Student: The target is a Dyella antitoxin Xre/MbcA/ParS-like toxin-binding domain-containing protein, possibly just one domain of it: MSNSLLLRILALAERIEPDREAIWEWFFRTPISPYGRTAYELGQDGEGDAVIAFLERAIEASNTSHLDVIPAQAGIL

The starting design is a 71-residue minibinder: MSELKLSPEEIRAFIKRLRRNLRIAESILEKIEKKIDEGEDEEEIIELLNIVIFLLTITLIAFLVQYRKQQ

Folding the sequences together gives this model.
Amino acid sequence: MSNSLLLRILALAERIEPDREAIWEWFFRTPISPYGRTAYELGQDGEGDAVIAFLERAIEASNTSHLDVIPAQAGIL
Amino acid sequence: MSELKLSPEEIRAFIKRLRRNLRIAESILEKIEKKIDEGEDEEEIIELLNIVIFLLTITLIAFLVQYRKQQ
Repeated sequence: MSNSLLLRILALAERIEPDREAIWEWFFRTPISPYGRTAYELGQDGEGDAVIAFLERAIEASNTSHLDVIPAQAGIL
Repeated sequence: MSELKLSPEEIRAFIKRLRRNLRIAESILEKIEKKIDEGEDEEEIIELLNIVIFLLTITLIAFLVQYRKQQ
């Protein structure tokens, strides 16, 4: 998995959950329900775009539900 | 609770984030129910359910991470 893909996935996840340890635990150890595989495994298998699309859908769904969303790419890196 | 590793302020901020994520998940569940009543495609309903699962899962992980830090 490329560093740019990894950083993009982490940046998107941080918009939903700011706790870095929670994001790492999710990334390495938590299978994503529709795929049954972790974000790490999907990224290693060349399916990182599926993880990005899923996170973008989650962010969009969160935005239509509330106005209090962490701004995209603010202070990432 | 006087010997927590986190300050009362940190605990309050954590609760606020948990409540935010739970409110978002509840709102999406309401959207799912409306889509079911409207006869929407099952695929879209399932995708929104998977998003709710993600929100609840990341919220639980954040709680467990903080709880582990207290140990």

Where do they meet?

Tutor: All structures and binding outcomes here are computational estimates, with nothing measured. The binder lays two helices against a largely helical site. On its second helix, Phe54 sits among target Ile16, Trp26, Phe54, Leu55 and Ala58, with binder Ile51, Ile58 and Ile61 along the same face. Toward the edges, binder Arg17, Glu47 and Lys69 form salt bridges with target Glu17, Arg57 and Glu21, respectively.

Student: What do the binder edits R17K, I61T and Q66H do?

Tutor: Predicted affinity is lower than at the start. Binder Lys17 keeps the salt bridge to target Glu17, and His66 gains a hydrogen bond to target Asp19. However, the smaller, polar Thr61 loses isoleucine's packing against target Trp26 and Thr30, which may outweigh that gain.

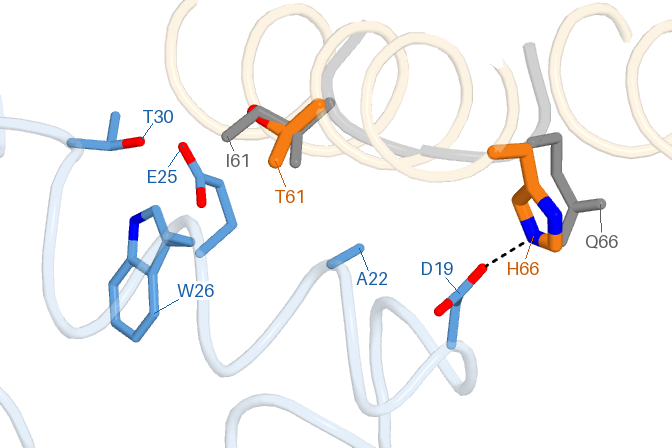
I61T and Q66H near target Asp19, Trp26 and Thr30, with old side chains gray, new ones orange and target residues blue. Each close-up shows one of several predicted models, with close polar atoms joined by dashes; only those that persist from model to model count as bonds in the text.

Student: What about R20K with F54G?

Tutor: The calculation strongly disfavors it. No reliable placement emerges, so only the old contacts offer clues. Glycine removes the binder's ring from the target's hydrophobic patch, a likely cause, though binder Arg20's hydrogen bond to the target Asp68 backbone is also at stake.

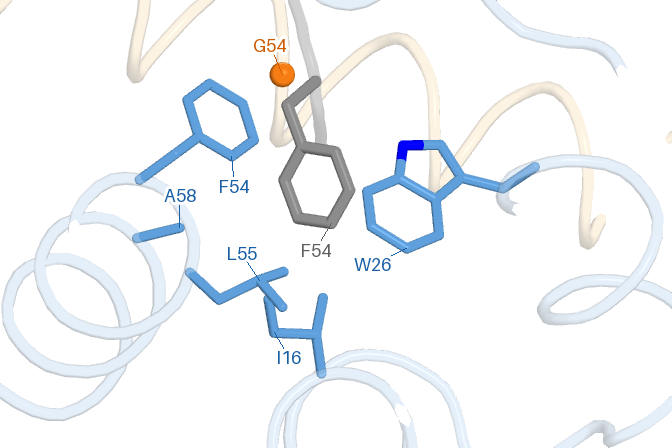
F54G beside target Ile16, Trp26, Phe54, Leu55 and Ala58.

Student: And R17K, N50D and A62S?

Tutor: The predicted effect is about neutral, so the start remains the running best. Binder Lys17 still pairs with target Glu17, Asp50 preserves the hydrogen bond to target Ser33, and Ser62, like alanine, only grazes the target.

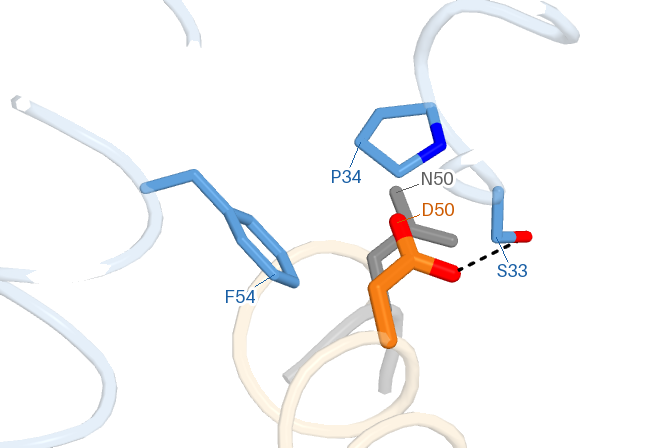
N50D beside target Ser33, Pro34 and Phe54.

Student: How does the trial with I61F and Q66Y fare?

Tutor: It scores below the start. Binder Phe61 still meets target Ala22, Glu25 and Trp26 but loses Thr30, while Tyr66 finds no lasting partner. Nearby binder contacts rearrange, suggesting that the ring fits less neatly than isoleucine.

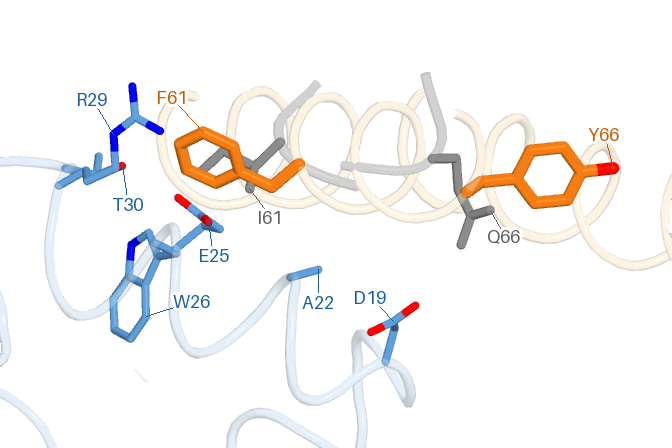
I61F and Q66Y near target Asp19, Ala22, Glu25, Trp26 and Thr30.

Student: What happens with I15E and K69R?

Tutor: Predicted affinity is higher, making this the running best. Binder Lys69 pairs with target Glu21, whereas Arg69 bridges to both Asp19 and Glu21. Arginine's broad charged group plausibly suits this acidic patch. Binder position 15 makes no persistent contact either way, but its contribution cannot be separated.

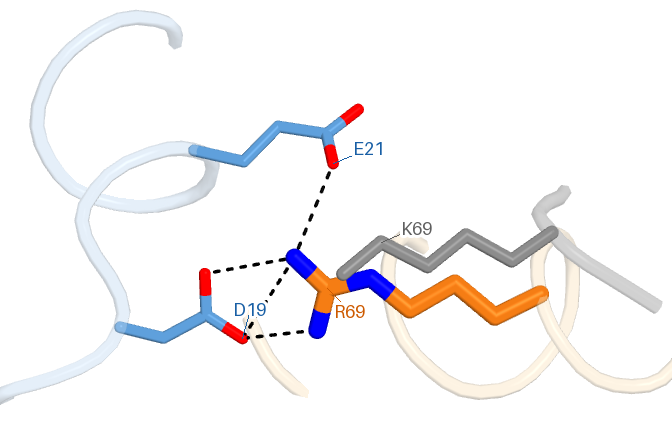
K69R beside target Asp19 and Glu21.

Student: On that design, what about R17Y, I51V and I61Q?

Tutor: The predicted effect is strongly negative, with no dependable pose. The edits remove the charge facing target Glu17, shorten the side chain against target Arg57, Ala58 and Ala61, and put a polar amide where isoleucine meets target Trp26. Any could contribute.

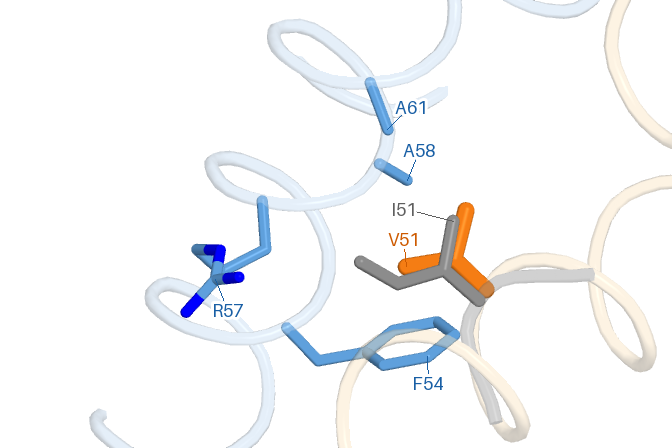
I51V near target Phe54, Arg57, Ala58 and Ala61.

Student: And N50F, I51S and R68F?

Tutor: These are disfavored by the calculation. Binder Phe50 rests against target Ser33 and Pro34 without asparagine's hydrogen bond. Ser51 retains only target Ala58, and Phe68 gives up a salt bridge to target Glu21. The added rings apparently cannot make up for the lost packing and charge.

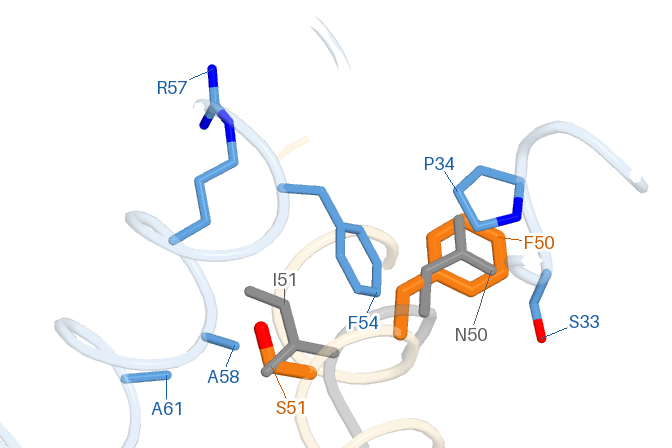
I51S and N50F near target Ser33, Pro34, Arg57 and Ala58.

Student: What comes of N50L with T57L?

Tutor: Predicted affinity is lower. Binder Leu50 touches target Pro34 but cannot hydrogen-bond to Ser33, and Leu57 merely brushes target Thr30, as threonine does. Packing on target Ser33, Ala61 and Ser65 also disappears elsewhere, so the cost may be spread out.

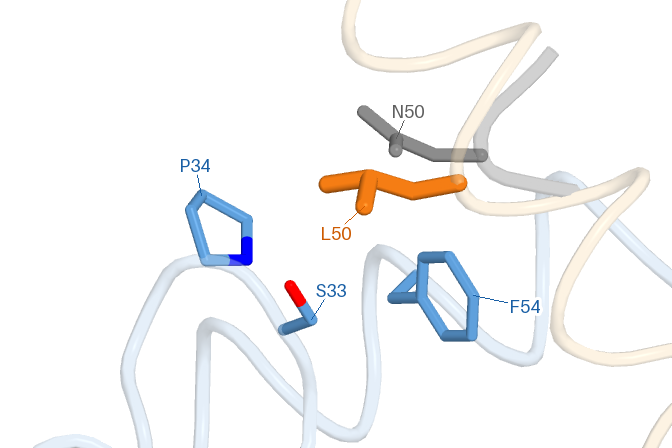
N50L beside target Ser33, Pro34 and Phe54.

Student: How about R17K, I28T and R69K?

Tutor: This trial scores far below the running best. Both binder lysines keep the arginines' salt bridges, while Thr28 nearly loses touch with target Ala61. Binder Ile51 also leaves that alanine, and Asn50 loses its hydrogen bond. These changes only partly explain so large a drop.

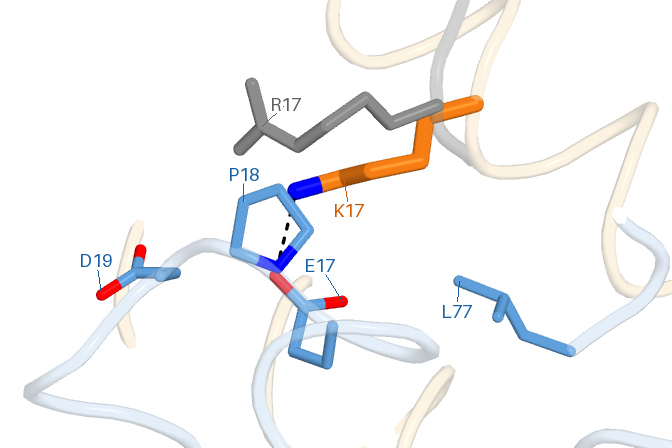
R17K beside target Glu17, Pro18 and Asp19.

Student: What do N50D, I58V and V65F give?

Tutor: Much lower predicted affinity. The binder's shorter Val58 loses target Ile23, Asp50 moves to target Ile32 and Phe54, and Phe65 stays against target Glu21. Binder Ile61 also loses target Trp26, suggesting a disturbed fit along the second helix.

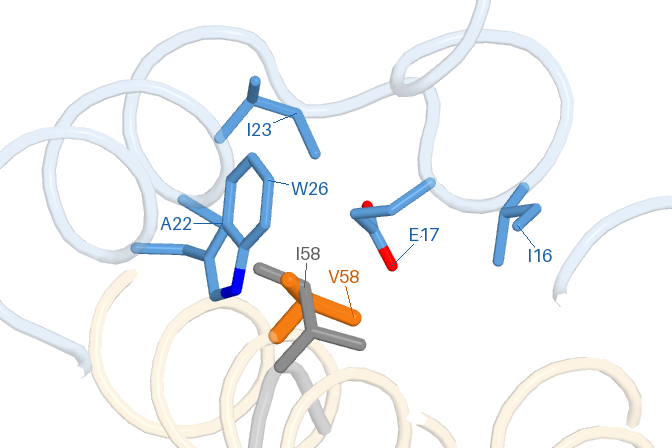
I58V near target Glu17, Ile23 and Trp26.

Student: And E10Q, L18R and N50A?

Tutor: The calculation favors these, and all are carried forward. Unlike leucine, binder Arg18 engages the target, forming salt bridges with its acidic loop residues Glu17 and Asp19. Nearby, binder Phe14 gains packing on target Pro18, and Asn21 hydrogen-bonds to the target Ile16 backbone. Binder Ala50 gives up the bond to target Ser33 but meets Pro34 and Phe54, while Gln10 has no stable contact. Better anchoring of the first helix is a plausible explanation.

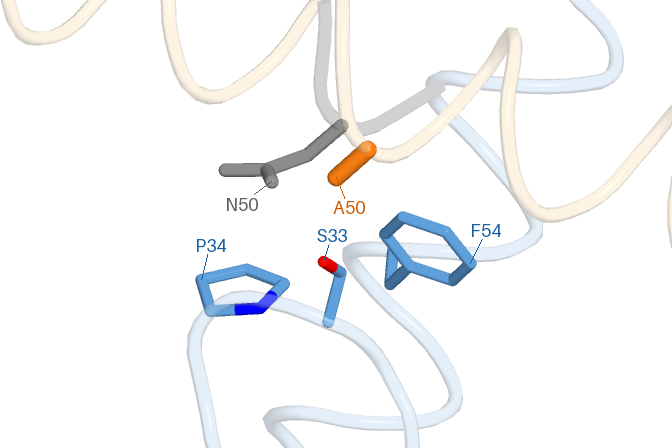
N50A beside target Ser33, Pro34 and Phe54.

Student: What about R17K, S27D and A62S?

Tutor: The predicted effect is positive, giving a new running best. Binder Lys17 keeps the hydrogen bond that arginine now makes to the target Arg15 backbone, and adds packing on Ile16 and Pro18. Binder Asp27 turns a glancing contact with target Ser65 into a hydrogen bond, and Ser62 offers a hydroxyl to target Glu17. R17K and A62S also appear in an earlier neutral trial, so Asp27 or the changed surroundings may matter.

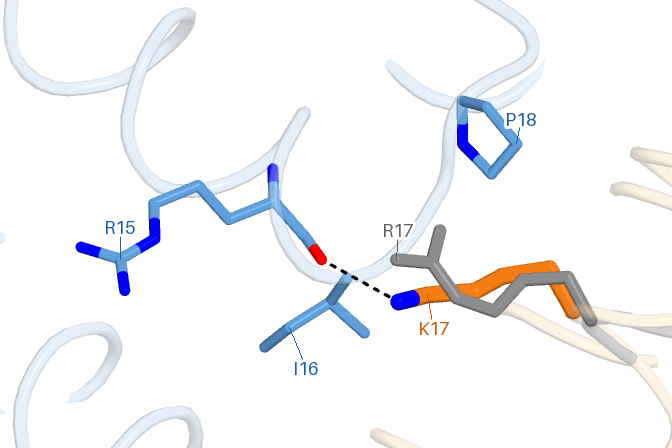
R17K beside target Arg15, Ile16 and Pro18.

Student: How do R20Y and F54A fare?

Tutor: They score far below the running best, and the binder cannot be placed with confidence. Tyrosine lacks the charge for the salt bridge to target Asp68. Alanine, like glycine, probably leaves the target's hydrophobic patch unfilled.

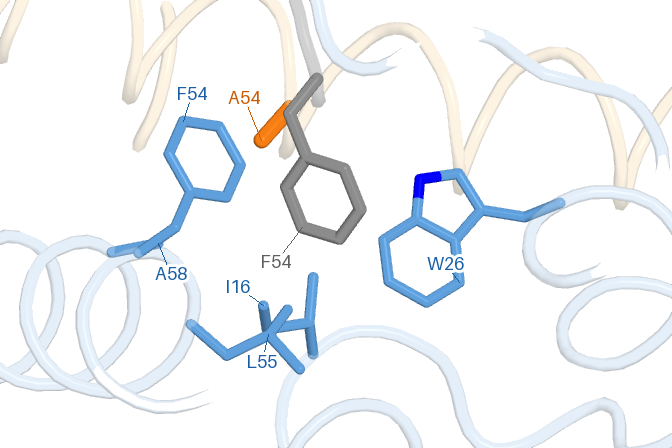
F54A beside target Ile16, Trp26, Phe54, Leu55 and Ala58.

Student: And K17R, I61T and R69K?

Tutor: Predicted affinity is much lower. Binder Arg17 loses the bond to target Arg15, Thr61 again loses target Trp26, and Lys69 keeps target Glu21 but not Asp19. Binder Ser62's hydrogen bond goes too. These losses probably add up.

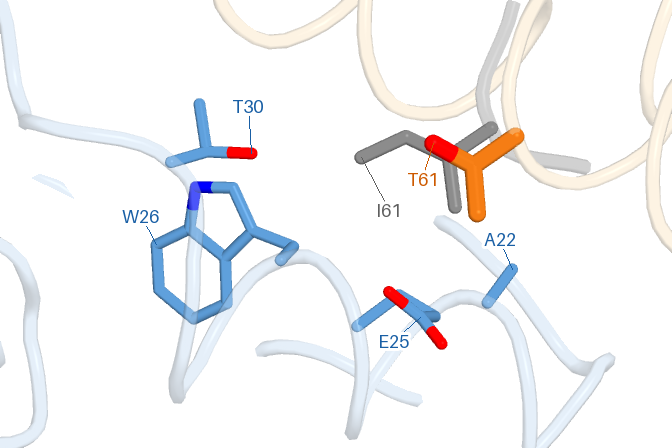
I61T beside target Ala22, Glu25, Trp26 and Thr30.

Student: What happens with I51L, I58R and S62H?

Tutor: They are heavily disfavored by the calculation, and the pose is uncertain. Binder Arg58 puts a long, charged side chain where isoleucine lies against target Glu17 and Trp26, which may crowd the interface. Reshaping binder position 51 and replacing the small Ser62 could also hurt.

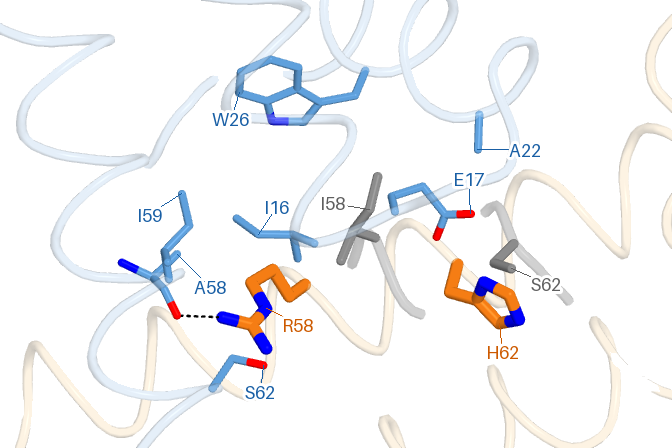
I58R and S62H near target Ile16, Glu17, Ala22 and Trp26.

Student: What about D27H, F54D and I61L?

Tutor: The predicted effect is large and negative, leaving no trustworthy pose. Binder Asp54 would bury a charge in the hydrophobic patch, which is usually costly. The accompanying edits alter the partners of target Ser65 and Trp26, so the blame may be shared.

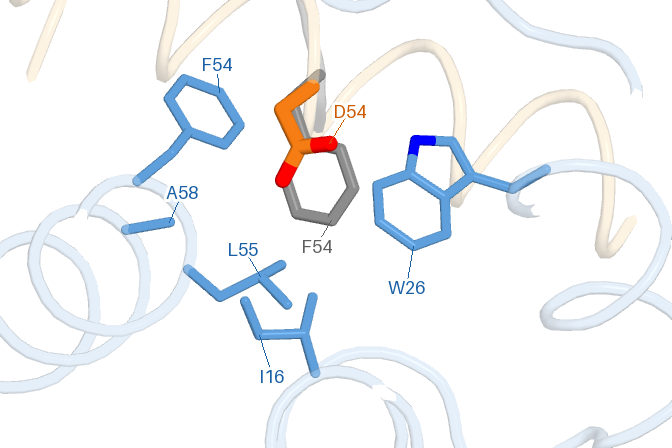
F54D laid onto the earlier design's pose, near target Ile16, Trp26, Phe54, Leu55 and Ala58.

Student: And E47W with T57H?

Tutor: Predicted affinity is essentially unchanged, and neither edit is kept. Binder Trp47 trades the salt bridge to target Arg57 for packing on Pro34, Tyr35 and Phe54, while still touching Arg57. Binder His57 settles against target Thr30. The new packing may simply offset the lost charge pair.

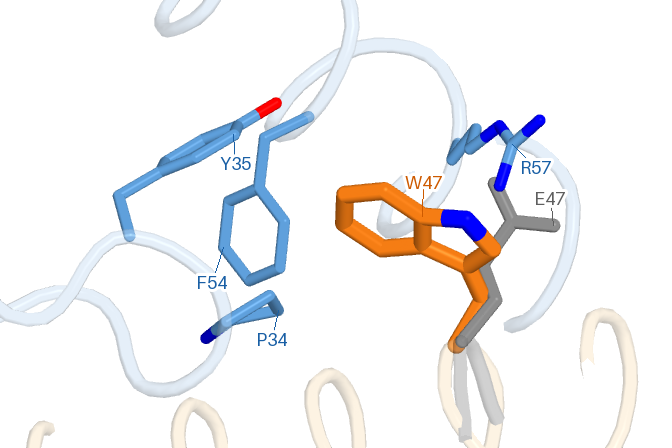
E47W beside target Pro34, Tyr35, Phe54 and Arg57.

Student: What do D27E and K34R do?

Tutor: They score about level with the running best, which stays. Binder Glu27 preserves the hydrogen bond to target Ser65 and adds some packing there, while binder position 34 has no regular partner before or after. Both edits conserve charge.

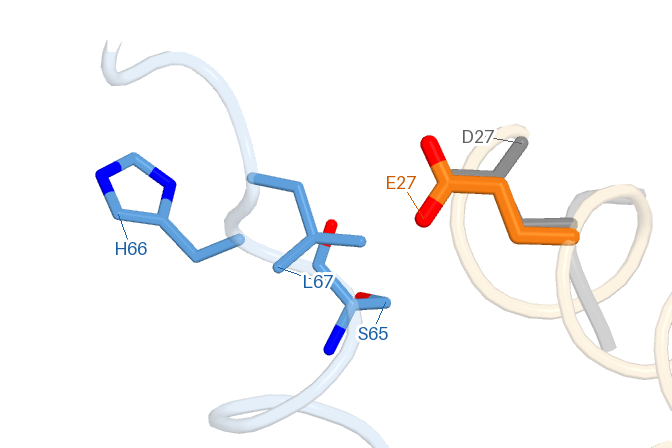
D27E beside target Ser65, His66 and Leu67.

Student: How about L55R, I58M and S62R?

Tutor: The calculation strongly disfavors them. Binder Arg55 gains packing on target Ile16 and Ile70 and a hydrogen bond to target Ser62. Binder Met58 keeps isoleucine's partners, and Arg62 forms a salt bridge with target Glu17. Yet the pose shifts, and binder Phe14 loses target Pro18 and Asp19 while Lys17 loses its bond to target Arg15. The longer side chains seem to gain contacts at the first helix's expense.

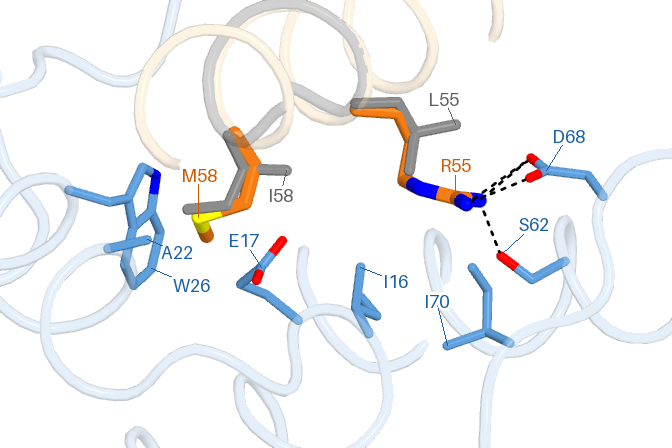
I58M and L55R near target Ile16, Glu17, Trp26, Ser62 and Ile70.

Student: Which design is best overall?

Tutor: The one carrying E10Q, I15E, R17K, L18R, S27D, N50A, A62S and K69R: MSELKLSPEQIRAFEKKRRRNLRIAEDILEKIEKKIDEGEDEEEIIELLAIVIFLLTITLISFLVQYRRQQ

Its predicted affinity is far higher than the start's, and its interface is modelled with confidence.

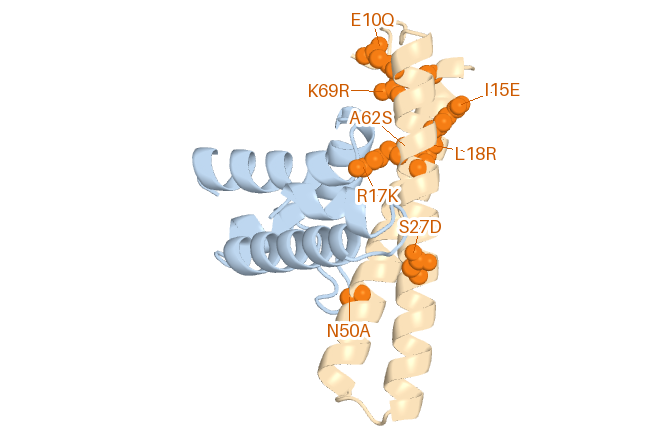
The final complex, with the target pale blue, the binder pale orange and side chains that differ from the start as orange spheres.

Student: So what does this target want from a binder?

Tutor: Every trial combines edits, so preferences at single positions are inferences. The predictions favor a hydrophobic stripe on the binder's second helix: Phe54 in the patch around target Trp26 and Leu55, Ile51 against target Arg57 and Ala58, and Ile58 and Ile61 beside target Trp26.

Around that stripe, they favor positive charge near the target's acidic Glu17, Asp19 and Glu21. Binder Arg69 supplies it, and perhaps Arg18, although its salt bridges are not among the final design's main contacts. The first helix holds the target's Arg15 to Asp19 stretch through binder Phe14, Lys17 and Asn21, while binder Arg20 pairs with target Asp68. An acidic residue at binder position 27 suits target Ser65, small side chains suit binder positions 50 and 62, and position 47 appears to accept glutamate or tryptophan.

The predictions disfavor designs that shrink the stripe, put polar or charged groups in it, or swap its isoleucines for other hydrophobic shapes. They also disfavor bulky additions at binder positions 50, 55 and 62, even where those make new contacts.